# Designing a minibinder against a surface-adhesin protein E-like domain

The target is a surface-adhesin protein E-like domain-containing protein from Enterobacterales.

Target sequence (possibly one domain of the protein): MKKLIWLALLMLAGCTGISKPQPQAPAQAPAGLIKILADDRVTSYVDFRVISTYQGNSHLRRFYFINNYAEQTLIIKKPPVYVSSSRAIDVINCDKNQRAVMGRTLFSKPFAEGDLIHAELDVGQWETFPKDSLFGIIAETMCSIPVEKLKPEPAKENRKPLLD

Starting binder sequence: MEELIRRIEEVEKEIEEAGEENEELEREAKILYLLLLAEIVDDMSSNPSDKAPEVLKRIISYFEKNWDDGNDEEKEKFLNRLRKLLEKVKQ

Co-folded model of the target and the binder:
């Protein structure tokens, strides 16, 4: 019955250092994020909080698509920074049933939070998607929103990425 | 997808031509592979590319060789998750 005392003594050899964030399931997604894909590897969300037109076009819907990684990847060594999520700028053409991704940003915390690590703000190709897919159902919902009920198109990101 | 692959090939060529470790080029390659993975995952909910299995195999191979936090348990968890994703993409 005395072996627990010895284990407690071993816990005193601590060093204050930066610990790697554990890939833990977050408590809950922020309100307005709709889960699209979930398995033990990646959890994907569509962000309904900021649906807008794209560049003033009433037939286009712009929104965020967010991926949380179950495992974090080290990207900066000193101090250590890990990638925990990505955020894509998705655009739907409601007239043609097409989507394009206009950019992706990497973040240090889940749900596109924390440090902005890297941003790609460019070029997508228009691709048709199945209307009976999960994305197709969500896209139809977004296309049914009257333009006057949409949010303003988000301003261009002004934060400087940690890389670049 | 094809654009990211082209950019990856350019960076990997620069890494080879440098002849020595270049932390900035290696970081750039890792960023591009993470972005490529995000694109594959994004496409699974809409219209998966018929090239996605080939590309995912490339991503797996990259991280098998380029895992630098020294934690083999985390590396194997990451790779096993990608291999399971590869099986779903093939279906």
């Amino acid at each position: 019955m005395k072996k627990l005392i010895w284990l407690a003594l071993l816990m005193l050899a601590g060093c204050t250092g930066i610990s790697k964030p554990q890939p833990q399931a977050p408590a809950q997604a922020p309100a307005g994020l709709i889960k699209i894909l979930a398995d033990d590897r990646v959890t994907s969300y569509v962000d309904f909080r900021v649906i807008s037109t794209y560049q003033g076009n009433s037939h286009l819907r712009r929104f965020y698509f967010i991926n949380n990684y179950a495992e974090q990847t080290l990207i900066i060594k000193k101090p250590p920074v890990y990638v925990s999520s990505s955020r894509a700028i998705d655009v739907i053409n409601c007239d043609k049933n097409q989507r394009a991704v206009m950019g992706r940003t990497l973040f240090s915390k889940p749900f596109a939070e924390g440090d902005l690590i890297h941003a790609e703000l460019d070029v997508g190709q228009w691709e048709t998607f199945p209307k009976d897919s999960l994305f197709g159902i969500i896209a139809e919902t977004m296309c049914s929103i009257p333009v006057e009920k949409l949010k303003p198109e988000p301003a261009k990101e002004n934060r400087k990425p940690l890389l670049d | 997808m094809e654009e990211l692959i082209r950019r990856i090939e350019e960076v990997e060529k620069e890494i080879e031509e440098a002849g020595e470790e270049n932390e900035e080029l290696e970081r750039e390659a890792k960023i591009l592979y993470l972005l490529l993975l995000a694109e594959i995952v994004d496409d699974m909910s809409s219209n998966p590319s018929d090239k996605a299995p080939e590309v995912l195999k490339r991503i797996i191979s990259y991280f098998e060789k380029n895992w630098d936090d020294g934690n083999d348990e985390e590396k194997e968890k990451f790779l096993n998750r990608l291999r399971k994703l590869l099986e779903k993409v093939k279906q």

Nothing here was measured in a lab: all structures are predicted, and each outcome is judged by a computed score for the modelled interface.

## Helices 2 and 4 and the target's strands

How does the starting binder respond to Leu35Glu/Arg81Ile/Leu85Ser, in helices 2 and 4?

Result: The design is far inferior by the score and cannot be placed reliably on the target. Leu35 had rested on target Arg104, Leu106 and Glu120, Arg81 had formed a salt bridge with target Glu71, and Leu85 had touched target Arg41. Glutamate might repel the target's Glu120, and isoleucine cannot keep the salt bridge, but the effects cannot be separated.

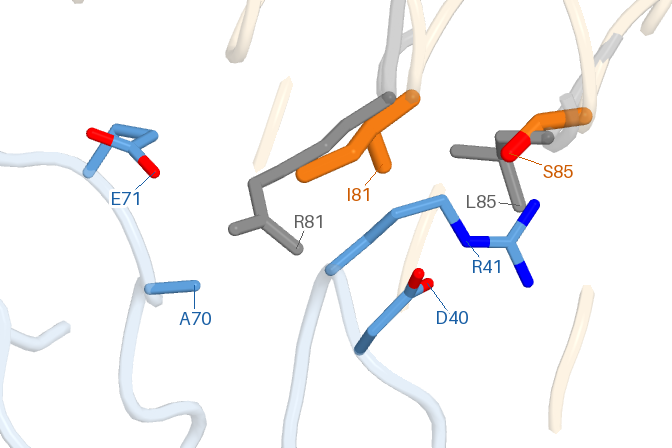
Arg81Ile/Leu85Ser laid onto the earlier pose near target Asp40, Arg41 and Glu71, with old side chains gray, new ones orange and target residues blue. In every panel, a dashed line is a polar contact in that particular model; some don't hold up in repeat predictions, and the text doesn't count them.

What does Leu34Tyr/Glu39Gln do in helix 2?

Result: By the score it is far inferior, with no dependable pose. Leu34 had nestled against target Thr73, Val83 and Leu106, while Glu39 lay against target Arg104. Tyrosine may be too bulky for that patch, though the loss of glutamate's charge could also contribute.

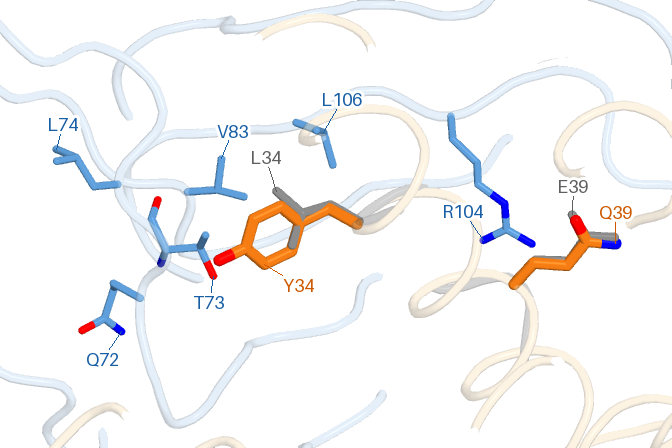
Leu34Tyr/Glu39Gln laid onto the earlier pose beside target Thr73, Val83, Arg104 and Leu106.

Can helix 2 take Lys30Asp?

Result: This substitution alone makes the design far inferior by the score and leaves its placement uncertain. Lys30 had stretched across target Thr73 and Ile75 and hydrogen-bonded to the backbone of target Leu74. Aspartate is probably too short for that packing, and it cannot donate the hydrogen bond.

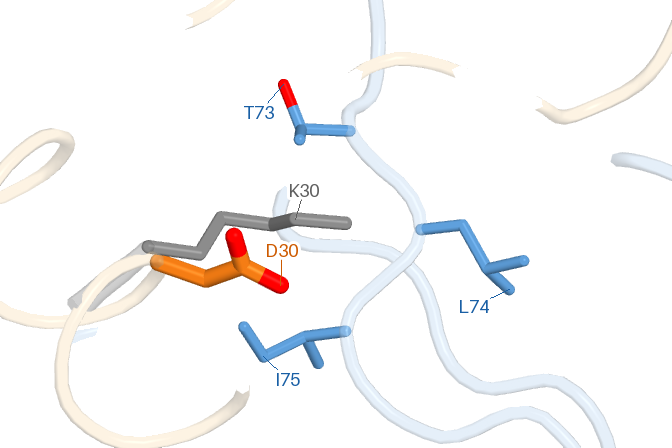
Lys30Asp laid onto the earlier pose beside target Thr73, Leu74 and Ile75.

What follows from Arg27Tyr/Glu39Asn/Lys84Leu, in helices 2 and 4?

Result: The score rates it far inferior, and no trustworthy pose emerges. Arg27 had hydrogen-bonded to the backbone of target Ile75 and leaned on that residue and target Leu163. Glu39 had touched target Arg104, and Lys84 only grazed target Asp40. Losing arginine's hold on the backbone is a plausible cause, but it is not tested alone.

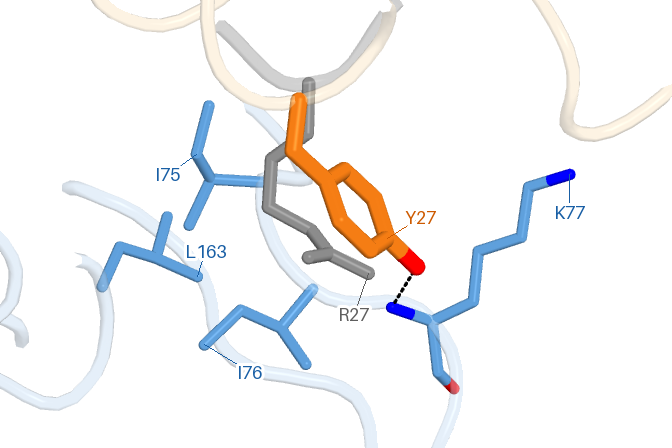
Arg27Tyr near target Ile75, Ile76, Lys77 and Leu163.

How does Ile31Lys/Leu85Gln fare in the same two helices?

Result: It is far inferior by the score, without a convincing pose. Ile31 had sat among target Ile75, His118 and Leu163, and Leu85 against target Arg41. Burying lysine's charge in the largely nonpolar site at position 31 could be costly, although Gln85 may share the blame.

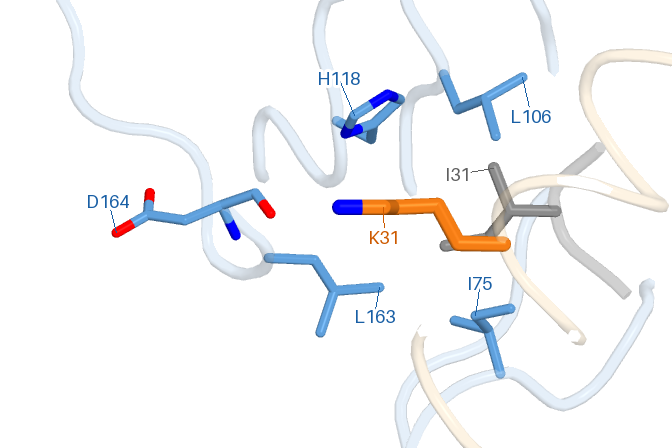
Ile31Lys near target Ile75, Leu106, His118 and Leu163.

## The end of helix 2 and the adjoining loop

What happens with Asp42Pro, late in helix 2?

Result: The design is inferior by the score, so the starting binder remains the running best. Asp42 had touched target Phe65 and formed a salt bridge with target Arg104, despite lying near the like charge of target Asp90. Proline keeps only the Phe65 contact. The missing bridge and proline's tendency to distort helices are both likely costs.

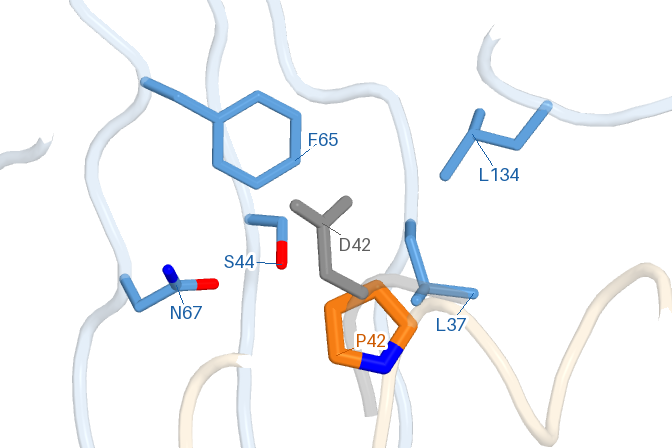
Asp42Pro, with the old binder laid onto the new pose, near target Leu37, Ser44, Phe65 and Asn67.

And Ser46Val, at the tip of that helix?

Result: Far superior by the score, this design becomes the running best. Ser46 had hydrogen-bonded to target Arg99 and touched target Phe135, whereas valine only brushes these two and target Phe129, Pro130 and Ser133. The pose shifts, bringing binder Glu23 to target Lys77 and binder Ile31 to target Leu106. Valine's light contacts hardly explain the gain, which may come from this reseating.

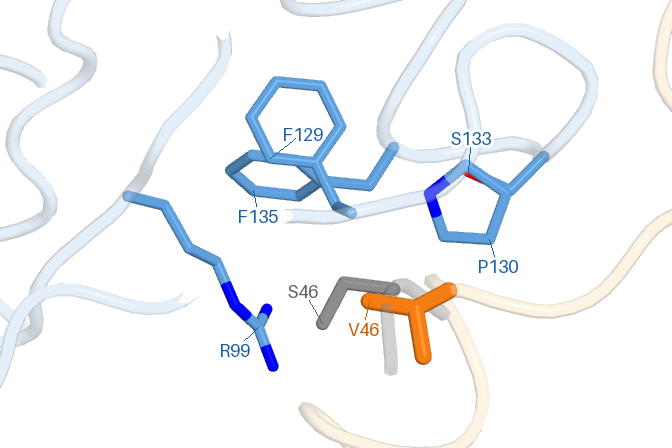
Ser46Val beside target Arg99, Phe129, Pro130, Ser133 and Phe135.

With Val46 in place, what does Ala38Asp/Ser45Ala/Pro48Lys do to helix 2 and the loop?

Result: It is superior by the score, and all three substitutions are carried forward. Where Ala38 made only faint contact, aspartate hydrogen-bonds to target Asn67, Tyr69 and Ser86 and forms a salt bridge with target Arg104. Ala45 keeps serine's backbone hydrogen bonds to target Leu134 and Phe135 and adds packing on the latter. Lys48 forms a salt bridge with target Asp132, which proline scarcely reached. Each suits its surroundings, but none can be credited individually.

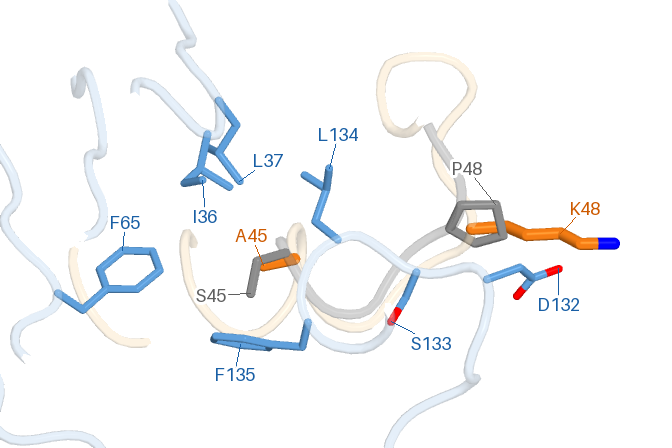
Ser45Ala/Pro48Lys near target Leu37, Asp132, Ser133, Leu134 and Phe135.

## Positions across the helical bundle

Does Glu9Ile/Glu26Asn/Glu39Asp, in helices 1 and 2, make a difference?

Result: The design is about level by the score and is not kept. Positions 9 and 26 have no consistent target contact before or after. Asp39 forms a salt bridge with target Arg104, which glutamate only skims in this pose. The bridge may add little because binder Asp38 already pairs with that arginine.

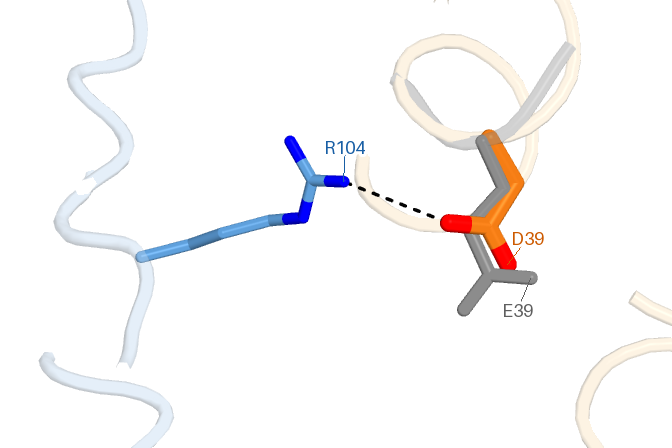
Glu39Asp beside target Arg104.

What about Lys51Arg/Arg58His/Leu85Phe, in helices 3 and 4?

Result: The score is essentially unchanged, and the running best stays. Either residue at position 51 only grazes target Leu134. His58 loses arginine's hydrogen bond to the backbone of target Lys35 and most of its contact with target Ile34. Binder Leu85 by now lies on target Ile137 and Glu140, away from its starting site, and phenylalanine touches the same pair. Small gains and losses may cancel.

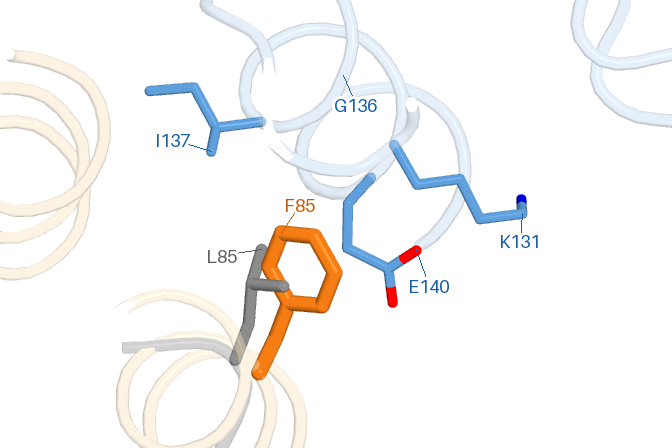
Leu85Phe near target Lys131, Gly136, Ile137 and Glu140.

How does Ile40Gln/Leu85Phe, in helices 2 and 4, compare?

Result: This pair is superior by the score and joins the running best. Ile40 had no lasting target contact, but glutamine hydrogen-bonds to target Arg41. Phe85 keeps leucine's contacts with target Ile137 and Glu140 and also reaches target Lys131. Since Phe85 brought no net gain in the previous design, Gln40 may matter more, though neither is isolated.

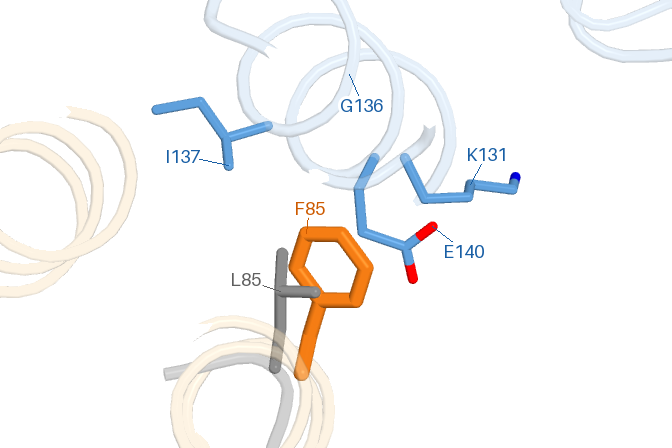
Leu85Phe against target Lys131, Gly136, Ile137 and Glu140.

What comes of Glu9Ile/Leu82Phe, in helices 1 and 4?

Result: The score marks it inferior, and it is dropped. Position 9 still makes no regular target contact. Phe82 retains leucine's packing on target Glu140 and Thr141 and adds target Ser144, but binder Arg81 loses its packing on that serine and binder Val55 loses target Ile137. Ile9 appeared earlier in a level design, so crowding by the larger ring is the likelier explanation.

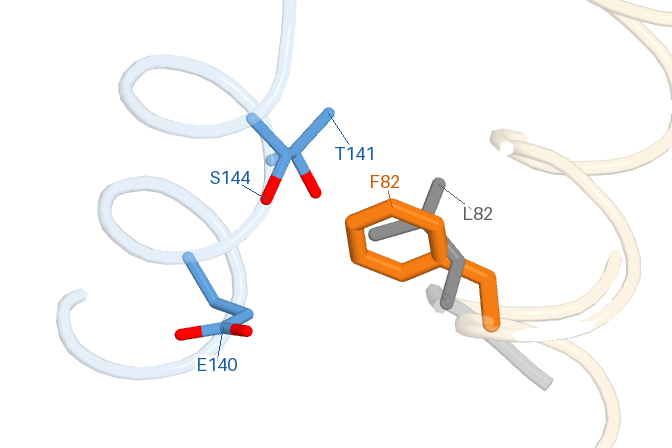
Leu82Phe beside target Glu140, Thr141 and Ser144.

## Facing the target's loop around Asp132

How does Val46Met play out at the tip of helix 2?

Result: The design roughly ties with the running best by the score, and valine stays. Val46 by now rests on target Glu127 and Phe135, and methionine extends that contact to target Arg99 and Phe129. Both nonpolar side chains seem to fit, with no evident reward for extra reach.

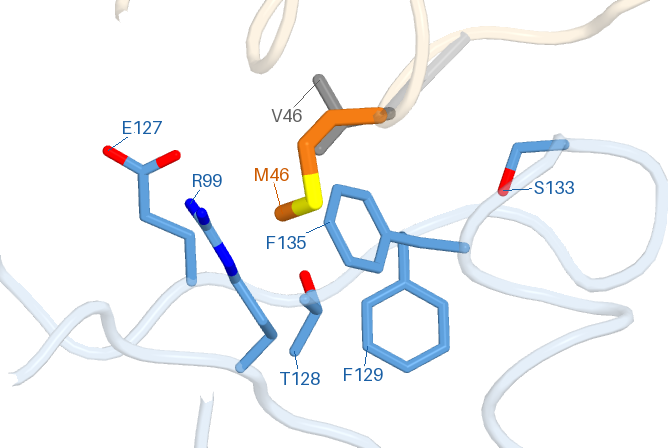
Val46Met near target Arg99, Glu127, Phe129 and Phe135.

Does Ser49His in the binder's loop change anything?

Result: By the score it is comparable, so serine is retained. Ser49 makes a backbone hydrogen bond with target Asp132 and touches target Leu134. Histidine hydrogen-bonds to both the backbone and side chain of that aspartate and packs on target Pro130 and Ser133. However, binder positions 45 and 49 both lose their packing on target Leu134, so the exchange may be even.

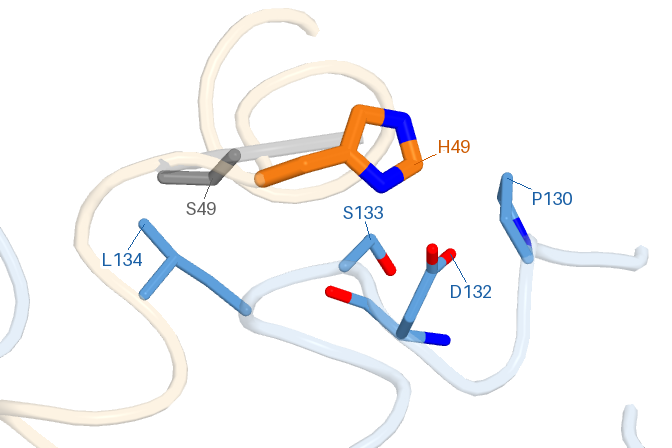
Ser49His beside target Pro130, Asp132, Ser133 and Leu134.

## Helix 4 and the middle of helix 2

What is the effect of Phe78Asp in helix 4?

Result: It proves inferior by the score and is set aside. Phe78 covers target Ser144 and Ile145, whereas aspartate only just reaches target Pro146 and Lys149. A short, charged side chain apparently cannot replace the ring's nonpolar packing.

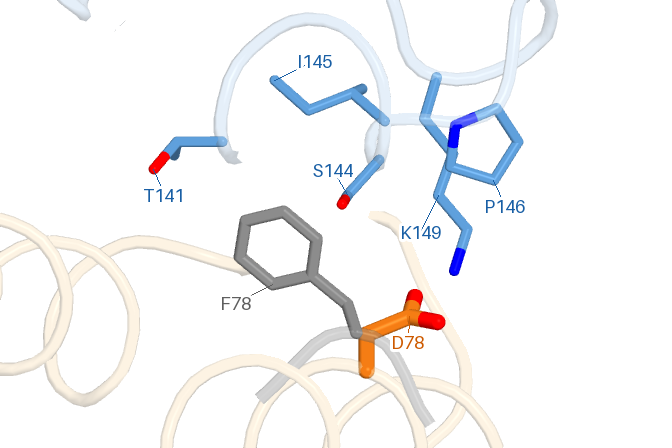
Phe78Asp near target Ser144, Ile145, Pro146 and Lys149.

How does helix 2 respond to Glu39Tyr?

Result: The score shows no real change, and glutamate is kept. Both side chains merely brush target Arg104. Together with the level design containing Asp39, this suggests that position 39 is permissive in the current pose.

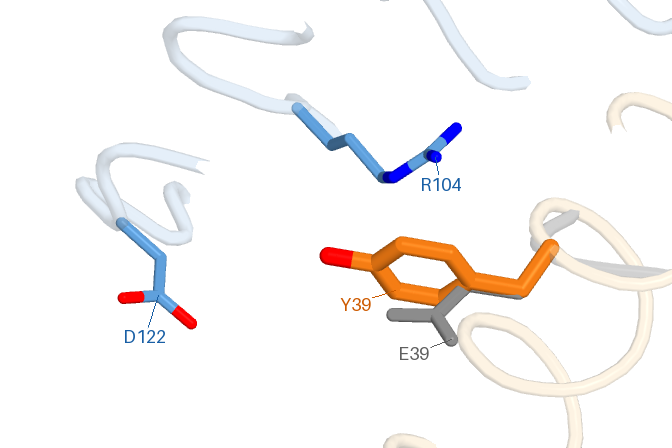
Glu39Tyr near target Arg104 and Asp122.

Where does Met44Ile/Glu74Ser/Phe85Leu, in helices 2 and 4, leave the design?

Result: It is on a par with the running best by the score and is not adopted. Ile44 touches target Leu37 as methionine does. Ser74 gives up glutamate's contact with target Pro146 but removes a like charge near target Glu148. Leu85 keeps target Ile137 and Glu140 while losing target Lys131. Unless these effects offset one another, phenylalanine is not essential at position 85.

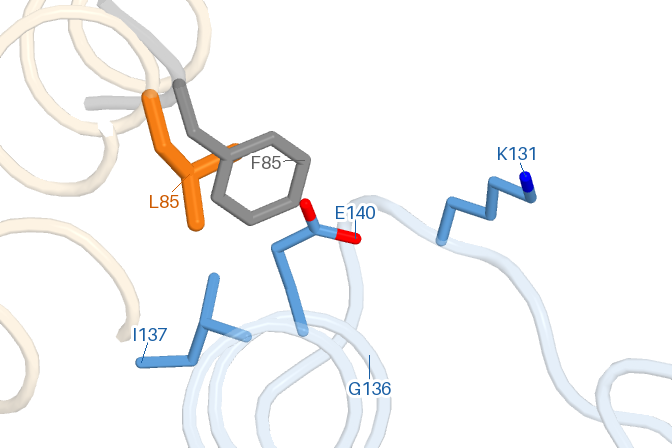
Phe85Leu near target Lys131, Gly136, Ile137 and Glu140.

## The whole interface

The best design overall carries Ala38Asp/Ile40Gln/Ser45Ala/Ser46Val/Pro48Lys/Leu85Phe. It is far superior to the start by the score, and its interface is predicted with confidence.

Final binder sequence: MEELIRRIEEVEKEIEEAGEENEELEREAKILYLLLLDEQVDDMAVNKSDKAPEVLKRIISYFEKNWDDGNDEEKEKFLNRLRKFLEKVKQ

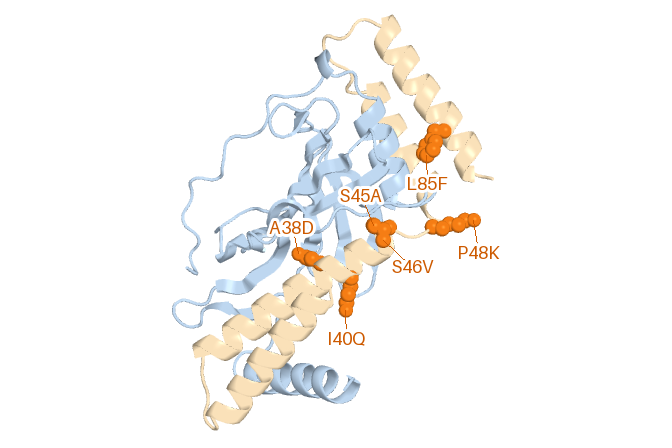
The whole final complex, with the target pale blue, the binder pale orange and side chains that differ from the start as orange spheres.

Along helix 2, the predictions favor long hydrogen-bond donors, Arg27 and Lys30, that reach the backbone of target Leu74 and Ile75. Aliphatic side chains at binder positions 31, 34 and 35 cover the surface around target Val83, Leu106 and His118. Acidic Asp38 and Asp42 meet target Arg104 and Arg99. Of all these, only positions 30 and 42 were changed alone.

Toward the helix tip, the predictions favor a nonpolar residue at binder position 46, valine or methionine, beside target Phe135. Gln40, Ala45 and Lys48 come from favored combinations and engage target Arg41, Phe135 and Asp132, respectively. Helix 4 appears to need nonpolar packing on the target from Ile137 to Ile145, supplied by Phe78, Leu82 and either phenylalanine or leucine at 85.

The predictions argue against aspartate at binder positions 30 and 78 and proline at 42. Less certainly, they disfavor charge at 31 or 35 and aromatic rings at 27, 34 or 82. Extra contacts at 39, 46 and 49 bring no further predicted gain.